Substitutions in an antibody Fv against a Trinickia symbiotica monooxygenase

The target is the antibiotic biosynthesis monooxygenase of Trinickia symbiotica: MNNSLLNYTVLVEFRIKPEGLAKFESLAAEAAQVSVANEPGCQRYDILHDRNDPCRVLLYEIYADEEAFNAHLDASHTKSFLAAIKDLVESQKKGQRLVRIGANGKDV

The starting Fv, numbered sequentially along each chain, is: VH: EVQLVESGGGVVQPGGSLRLSCVASGFTSNKQASNWVRQAPGKGLEWVAFVRYGSKSRYYAESVRGRFTISRDDSKNTVFLQMDSLRPEDTAIYYCAKNPGGSGDYGGPSDLDHWGQGTLVTVSS VL: QSALTQPASVSGSPGQSITISCTGTTSDVGGFFFASWYQQHPGKAPKAIIFDVDKRPSGISNRFSGSKFGNTASLTISGLQAEDEADYYCAADANGTTVLFGGGTKVTVL

Predicted complex (target, then binder):
Amino acid sequence: MNNSLLNYTVLVEFRIKPEGLAKFESLAAEAAQVSVANEPGCQRYDILHDRNDPCRVLLYEIYADEEAFNAHLDASHTKSFLAAIKDLVESQKKGQRLVRIGANGKDV
Amino acid sequence: EVQLVESGGGVVQPGGSLRLSCVASGFTSNKQASNWVRQAPGKGLEWVAFVRYGSKSRYYAESVRGRFTISRDDSKNTVFLQMDSLRPEDTAIYYCAKNPGGSGDYGGPSDLDHWGQGTLVTVSS
Amino acid sequence: QSALTQPASVSGSPGQSITISCTGTTSDVGGFFFASWYQQHPGKAPKAIIFDVDKRPSGISNRFSGSKFGNTASLTISGLQAEDEADYYCAADANGTTVLFGGGTKVTVL
């Protein structure tokens, strides 16, 4: 397998309180947009939810390397996002750090 | 074998300065985040400062903000704590502690998987 | 000042199970409470025993287990042994950039 795509990939899962879901989605959309726009090392930031349970939300994030992810964690927009969602989150699974060993896609 | 060795502790008068060093060895990379944690005699653990690999941001406990400076020299696997305007309440054992880096599943600054032996700082007149 | 509250002491007899609680506030930890636990024997450096609520580092006995419910994390020591007599500290991240420690719990083995 070709290892040329050894990115620093992060997968985070939240369970969002139902009454906070709309606000969480708005805040997450802003965080994703700002991260991709303002962080040279943030290559992708997708917001997903379970098709059958909208309160189960996943963030699929790709950074150039660990240093880029550390810069993301230190960014003011990231700290603001995490502070703003504290009361909206019912629970969270610890973010997974992954190596993306393949990537394929079509323009949409 | 992973080791963290602190040095630079000693006895100093109030208002004085000390510089602590923490040299790391045996790690597979130099990309760990680094913390200083202190423990006054007979007291609990108190977090002091934190810095991530590759970041310009530095984080401090309120009790030391403006007086202490954390820095790192990744080419030498060394973390420093510059302590200025020292007070008697800064008397403590100072531990260097590191978070997992690189391939670990751990991501937060509170995941302190490696600790040094500590170096004693005594501030007395 | 600290947001993490632990009991000052817990005691048990050899062979029993004990549980140490660590409670944070929503303002400090929110829904992100990923507690870690540290054991410290007198005169020694702290040693990590639990990460990420319930993960044991390599070399840590399976007598140590962790759990969480809401903003309360728990460390359970089963089959209590004399060498478990130590101070135990919980820790958690605050906003991903700073660390909160609990006040510590002295475990006494009777």
């Amino acid at each position: 397998m070709n290892n040329s795509l050894l990115n620093y990939t992060v997968l985070v899962e939240f369970r969002i309180k139902p009454e906070g879901l709309a606000k969480f989605e708005s805040l997450a959309a802003e965080a994703a947009q700002v991260s991709v726009a303002n962080e040279p090392g943030c290559q992708r930031y997708d917001i997903l939810h379970d098709r059958n349970d909208p309160c189960r939300v996943l963030l699929y994030e790709i950074y150039a390397d660990e240093e880029a992810f550390n810069a993301h964690l230190d960014a003011s927009h990231t700290k603001s996002f995490l502070a703003a969602i504290k009361d909206l989150v019912e629970s969270q699974k610890k973010g997974q750090r992954l190596v993306r060993i393949g990537a394929n896609g079509k323009d949409v | 074998e992973v080791q963290l060795v602190e040095s630079g502790g000693g006895v100093v008068q109030p208002g004085g300065s000390l510089r602590l060093s923490c040299v790391a060895s045996g790690f597979t990379s130099n990309k760990q985040a680094s913390n200083w944690v202190r423990q006054a005699p007979g007291k609990g653990l108190e977090w002091v400062a934190f810095v991530r690999y590759g970041s310009k941001s530095r984080y401090y406990a309120e009790s030391v903000r403006g007086r202490f400076t954390i820095s790192r020299d990744d080419s030498k696997n060394t973390v420093f704590l510059q302590m200025d305007s020292l007070r008697p309440e800064d008397t403590a054992i100072y531990y260097c502690a590191k978070n997992p880096g690189g391939s670990g599943d751990y991501g937060g600054p509170s995941d302190l998987d490696h600790w040094g032996q500590g170096t004693l700082v005594t501030v007395s007149s | 000042q600290s947001a993490l509250t632990q009991p000052a002491s817990v005691s048990g007899s050899p062979g029993q199970s004990i549980t140490i609680s660590c409670t944070g506030t929503t303002s400090d930890v929110g829904g992100f409470f990923f507690a870690s636990w540290y054991q410290q024997h007198p005169g020694k450096a702290p040693k990590a025993i639990i990460f990420d609520v319930d993960k044991r580092p390599s070399g840590i006995s399976n007598r140590f287990s962790g759990s969480k419910f809401g903003n309360t994390a728990s460390l359970t020591i089963s089959g209590l042994q004399a060498e478990d007599e130590a101070d135990y500290y919980c820790a958690a991240d605050a906003n991903g950039t700073t660390v909160l420690f609990g006040g510590g719990t002295k475990v006494t083995v009777l």

All structures and binding outcomes here are computed predictions, not assay results.

The VH K31R mutant matches the starting design in predicted affinity. In CDR-H1, the lysine only grazes target E66, whereas the arginine rests against it. The swap keeps the positive charge, which may be why it matters so little, and the starting design remains the parent.

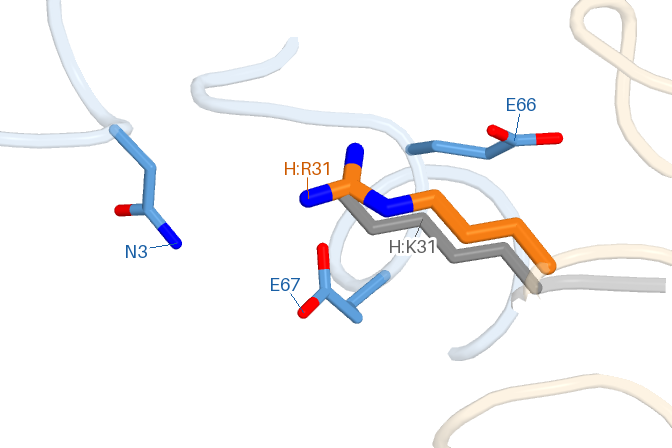
VH K31R is shown near target N3, E66 and E67, with the old side chain gray, the new one orange and target residues blue. These views use one predicted model apiece and draw its polar contacts as dashes; a bond that most other predictions lack is treated as absent in the text.

The double mutant VH G54D and VH G104D is predicted to be a far worse binder and is dropped. The glycines, in CDR-H2 and CDR-H3, lightly touch target E67 and R97 respectively, and the mutant cannot be placed reliably. Aspartate may crowd either loop or repel target E67, but the two swaps are not separated.

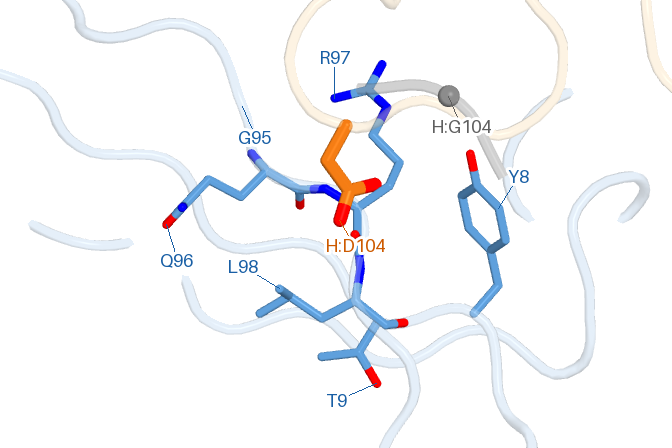
VH G104D is overlaid on the parent's pose near target Y8, G95, Q96 and R97.

VL T97Q is predicted to weaken binding, so the parent stands. The CDR-L3 threonine lies against target K79, while the glutamine mutant has no dependable pose. The longer side chain may fit poorly beside this target helix.

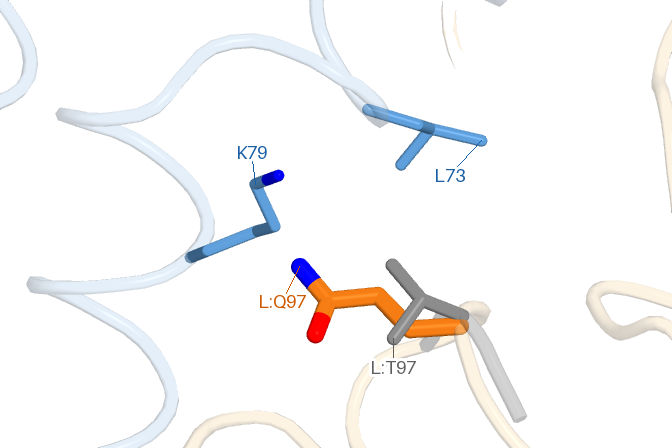
VL T97Q is overlaid on the parent's pose beside target L73 and K79.

Here VH Y53Q, VH S55K, VH G108K and VL N95Q are examined together. Predicted binding is greatly diminished, and none is kept. In the parent, VH Y53 lies against target E67 and makes a backbone hydrogen bond to target N70. VH S55 and VL N95 hydrogen-bond to target D74 and K86 respectively, and VH G108 skims target K94. The mutant's pose is uncertain, but disrupted polar contacts and a lysine placed near target K94 are plausible costs.

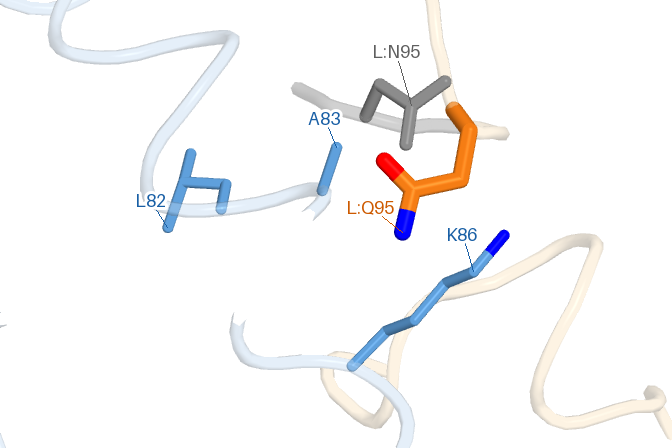
VL N95Q is shown with target L82, A83 and K86.

With VH R52P, VH G54R, VH S57R and VH Y59F, all in CDR-H2, modelled binding gets much worse, and the parent is retained. VH R52 forms a salt bridge with target D74 and contacts target N70 and L73. VH S57 also touches target D74, VH Y59 hydrogen-bonds to target D74 and K79, and VH G54 makes little contact. No reliable pose emerges. Proline cannot form the salt bridge and phenylalanine lacks the hydroxyl, so the set probably dismantles the network around target D74.

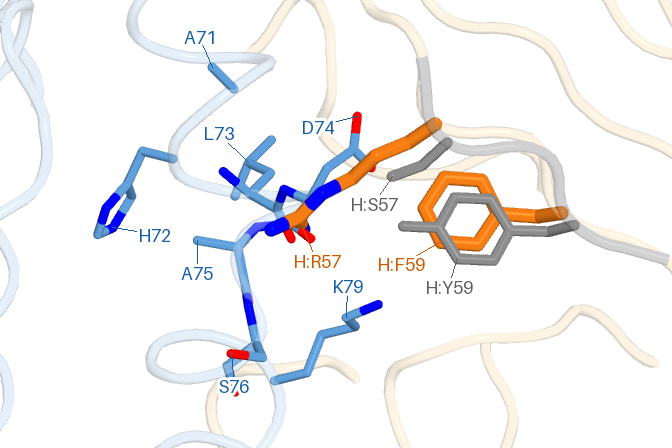
VH S57R and VH Y59F are overlaid on the parent's pose around target L73, D74 and K79.

VL G96I leaves the Fv a stronger predicted binder and becomes the parent. The CDR-L3 glycine has no persistent contact, whereas isoleucine reaches target L73 and L82. Covering these two helical leucines with a branched hydrophobic side chain likely explains the gain.

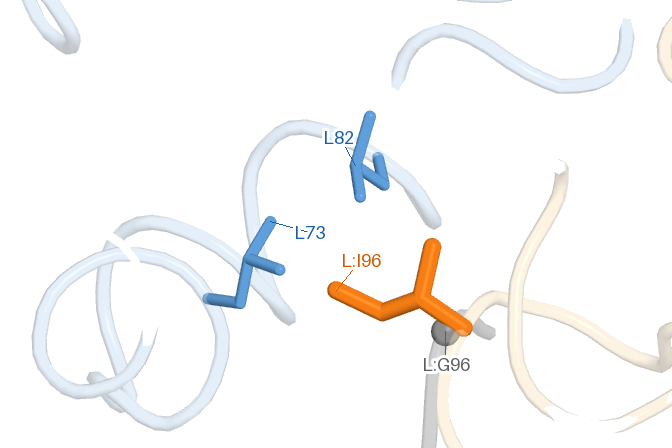
VL G96I is shown with target L73 and L82.

The VL G31K mutant has higher predicted affinity than the parent and is carried forward. The CDR-L1 glycine only brushes target K86, V89, S91 and Q92; the lysine lies along target K86 and makes a backbone hydrogen bond to it. Nearby, VL F33 gains contacts with target V89, S91 and Q92, while VL F32 loses target F14, I85 and K86. Since lysine meets lysine, the benefit probably reflects packing and a resettled loop rather than charge attraction.

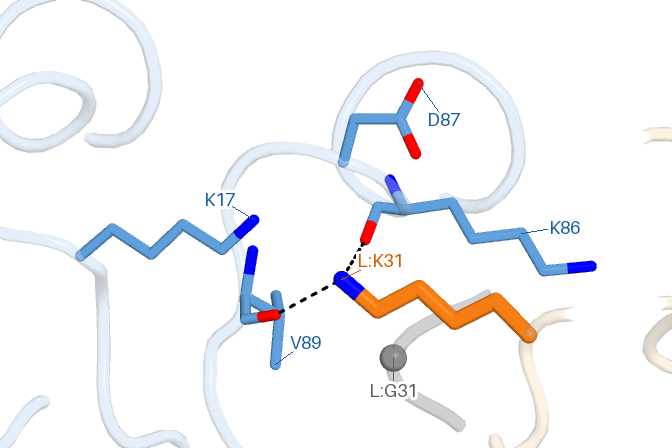
VL G31K is shown near target K17, K86, D87 and V89, with the earlier binder overlaid on the new pose.

Combining VH Y53L, VH G54S, VH Y106L and VL F34Y gives a far worse predicted binder, which is discarded. In the parent, VH Y106 of CDR-H3 nestles against target V12, L73 and L82 and hydrogen-bonds to target E61 and H72. VH Y53 hydrogen-bonds to target E67, which VH G54 grazes, and VL F34 covers target Q92, K93 and K94. The mutant has no trustworthy pose. Leucine supplies neither tyrosine's ring nor its hydroxyl, a likely cost, although no single swap can be blamed.

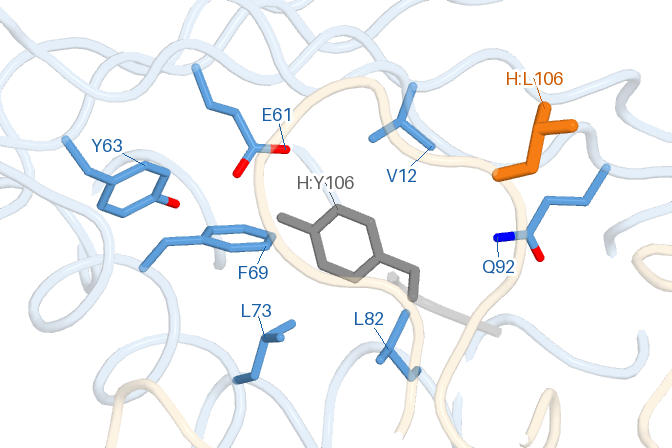
VH Y106L is overlaid on the parent's pose among target V12, E61, F69, L73 and L82.

Tried on the current parent, VH K31R is again predicted to leave binding about unchanged and is not kept. Arginine now forms a salt bridge with target E66, where lysine only skirts target E66 and E67. The added contact brings no evident benefit.

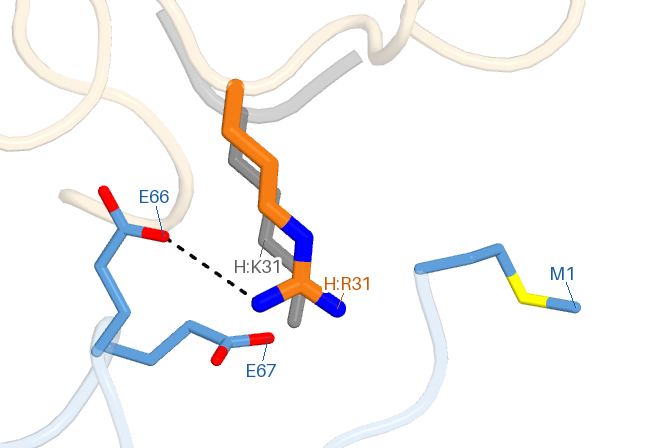
VH K31R is shown with target M1, E66 and E67.

Here VL F34Y and VL D93W are examined. Computed binding is sharply diminished, and the parent stays. VL F34 lies across target Q92 to K94, and VL D93 in CDR-L3 just reaches target K94. The mutant's placement is unresolved; added bulk or the loss of an acid near that lysine could be responsible.

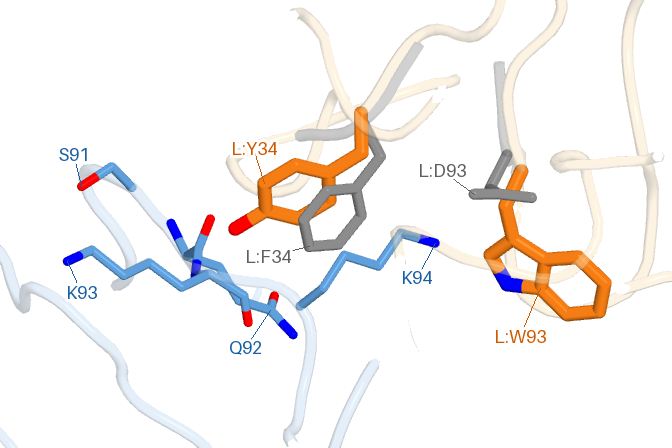
VL F34Y and VL D93W are overlaid on the parent's pose beside target S91, Q92, K93 and K94.

With VH G102D, predicted binding stays about where it was, and the swap is not adopted. The CDR-H3 glycine makes only glancing contact with target Y8, E66 and R97. Aspartate likewise just grazes the first two, consistent with a neutral change.

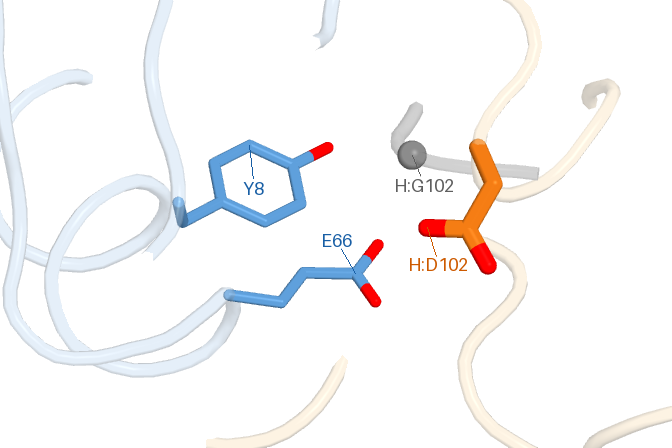
VH G102D is shown near target Y8 and E66, with the earlier binder overlaid on the new pose.

Together, VH G101R, VH G102D, VH D105G and VL T98S leave the Fv a stronger predicted binder, and all are carried forward. VH R101 turns a marginal contact with target E66 into a salt bridge. VH D102 now hydrogen-bonds to target Y8, despite sitting near the like-charged target E66. VH D105G trades a salt bridge with target K94 and a hydrogen bond to the target G95 backbone for a backbone-to-backbone bond with target K94. VL position 98 makes no steady contact either way. Elsewhere, VH Y106 gains a hydrogen bond to target Y45, VL F33 loses target S91 and Q92, and VL A94 loses a backbone bond to target K86. A better-fitting CDR-H3 is a reasonable inference, but the credit belongs to the set.

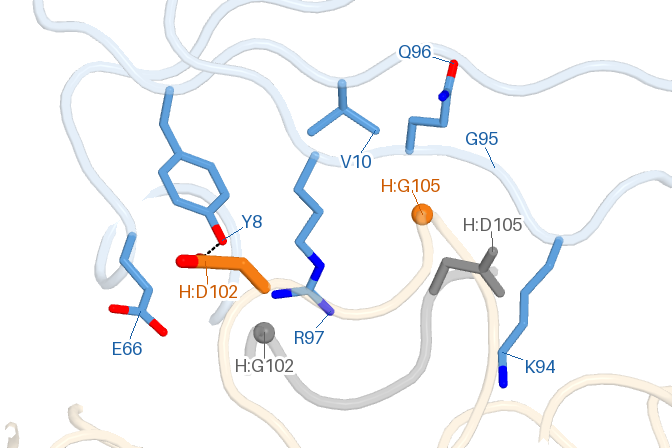
VH D105G and VH G102D are shown with target Y8, E66, K94, G95 and R97.

The VL F34Q mutant has much lower predicted affinity than the parent and is rejected. Phenylalanine in CDR-L1 spans target Q92, K93 and K94, whereas glutamine retains only the last. VH D102 also stops packing against target Y8, and VH G105 loses its bond to target K94. This single swap suggests that the flat ring both covers the end of the target strand and helps seat CDR-H3.

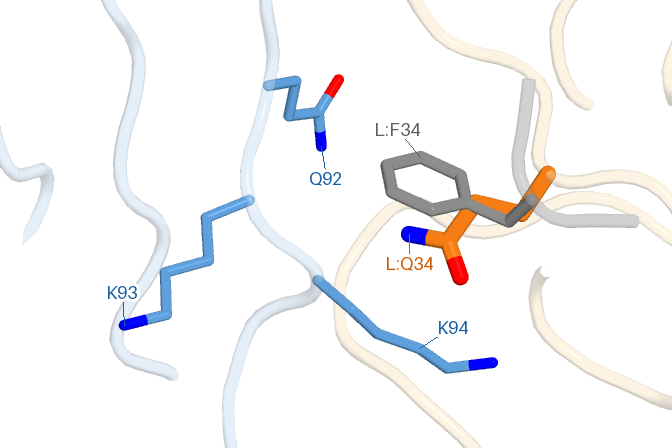
VL F34Q is shown with target Q92, K93 and K94.

The pair VL K55E and VL T97S is predicted to give a better binder and becomes the parent. VL position 55, in CDR-L2, has no stable contact before or after. VL T97 by now has none either, and serine only skims target D74, so direct contacts do not explain the gain. The effect may be indirect: VL D52 gains a salt bridge with target K94, VH Y59 settles against target K79, and VL F33 regains target S91.

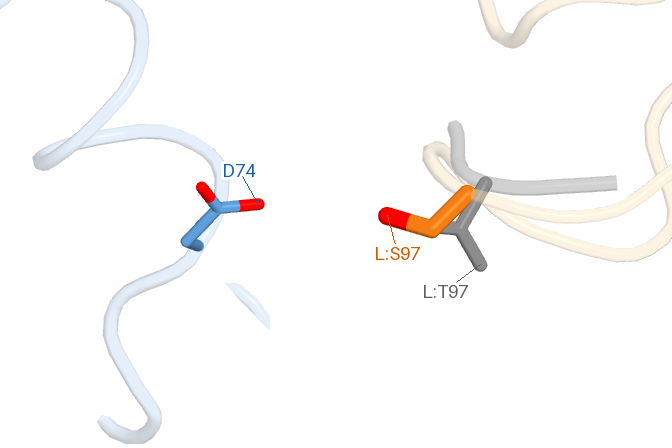
VL T97S is shown beside target D74.

This mutant is the best overall and is predicted to bind far better than the starting design. It carries VH G101R, G102D and D105G with VL G31K, K55E, G96I, T97S and T98S: VH: EVQLVESGGGVVQPGGSLRLSCVASGFTSNKQASNWVRQAPGKGLEWVAFVRYGSKSRYYAESVRGRFTISRDDSKNTVFLQMDSLRPEDTAIYYCAKNPRDSGGYGGPSDLDHWGQGTLVTVSS VL: QSALTQPASVSGSPGQSITISCTGTTSDVGKFFFASWYQQHPGKAPKAIIFDVDERPSGISNRFSGSKFGNTASLTISGLQAEDEADYYCAADANISSVLFGGGTKVTVL

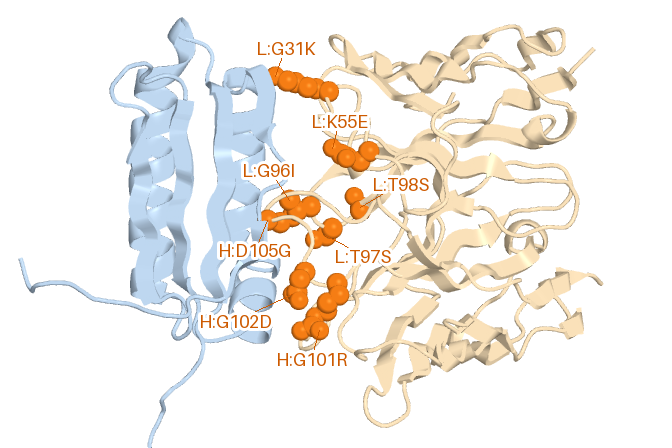
The final complex is shown with the target pale blue, the binder pale orange and side chains that differ from the start as orange spheres.

Against this target, the predictions favor a hydrophobic side chain at VL 96 for target L73 and L82, alongside VH Y106, which shares that patch and hydrogen-bonds to target E61 and H72. They favor phenylalanine at VL 34 over target Q92 to K94, and lysine at VL 31 along target K86. Single swaps support these three VL choices; the other preferences rest on contacts and combined swaps.

On the target's acidic side, the favored design keeps VH R52 and the hydroxyls of VH S55 and VH Y59 around target D74, with VH Y53 at target E67 and VH R101 at target E66. Target K94 is met by two acids, VH D111 and VL D52, and by the backbone of VH G105. The predictions argue against glutamine at VL 34 or VL 97, and against combinations that strip the CDR-H2 polar contacts, replace VH Y106, enlarge the glycines at VH 54, 104 or 108, or add bulk at VL 34 and VL 93.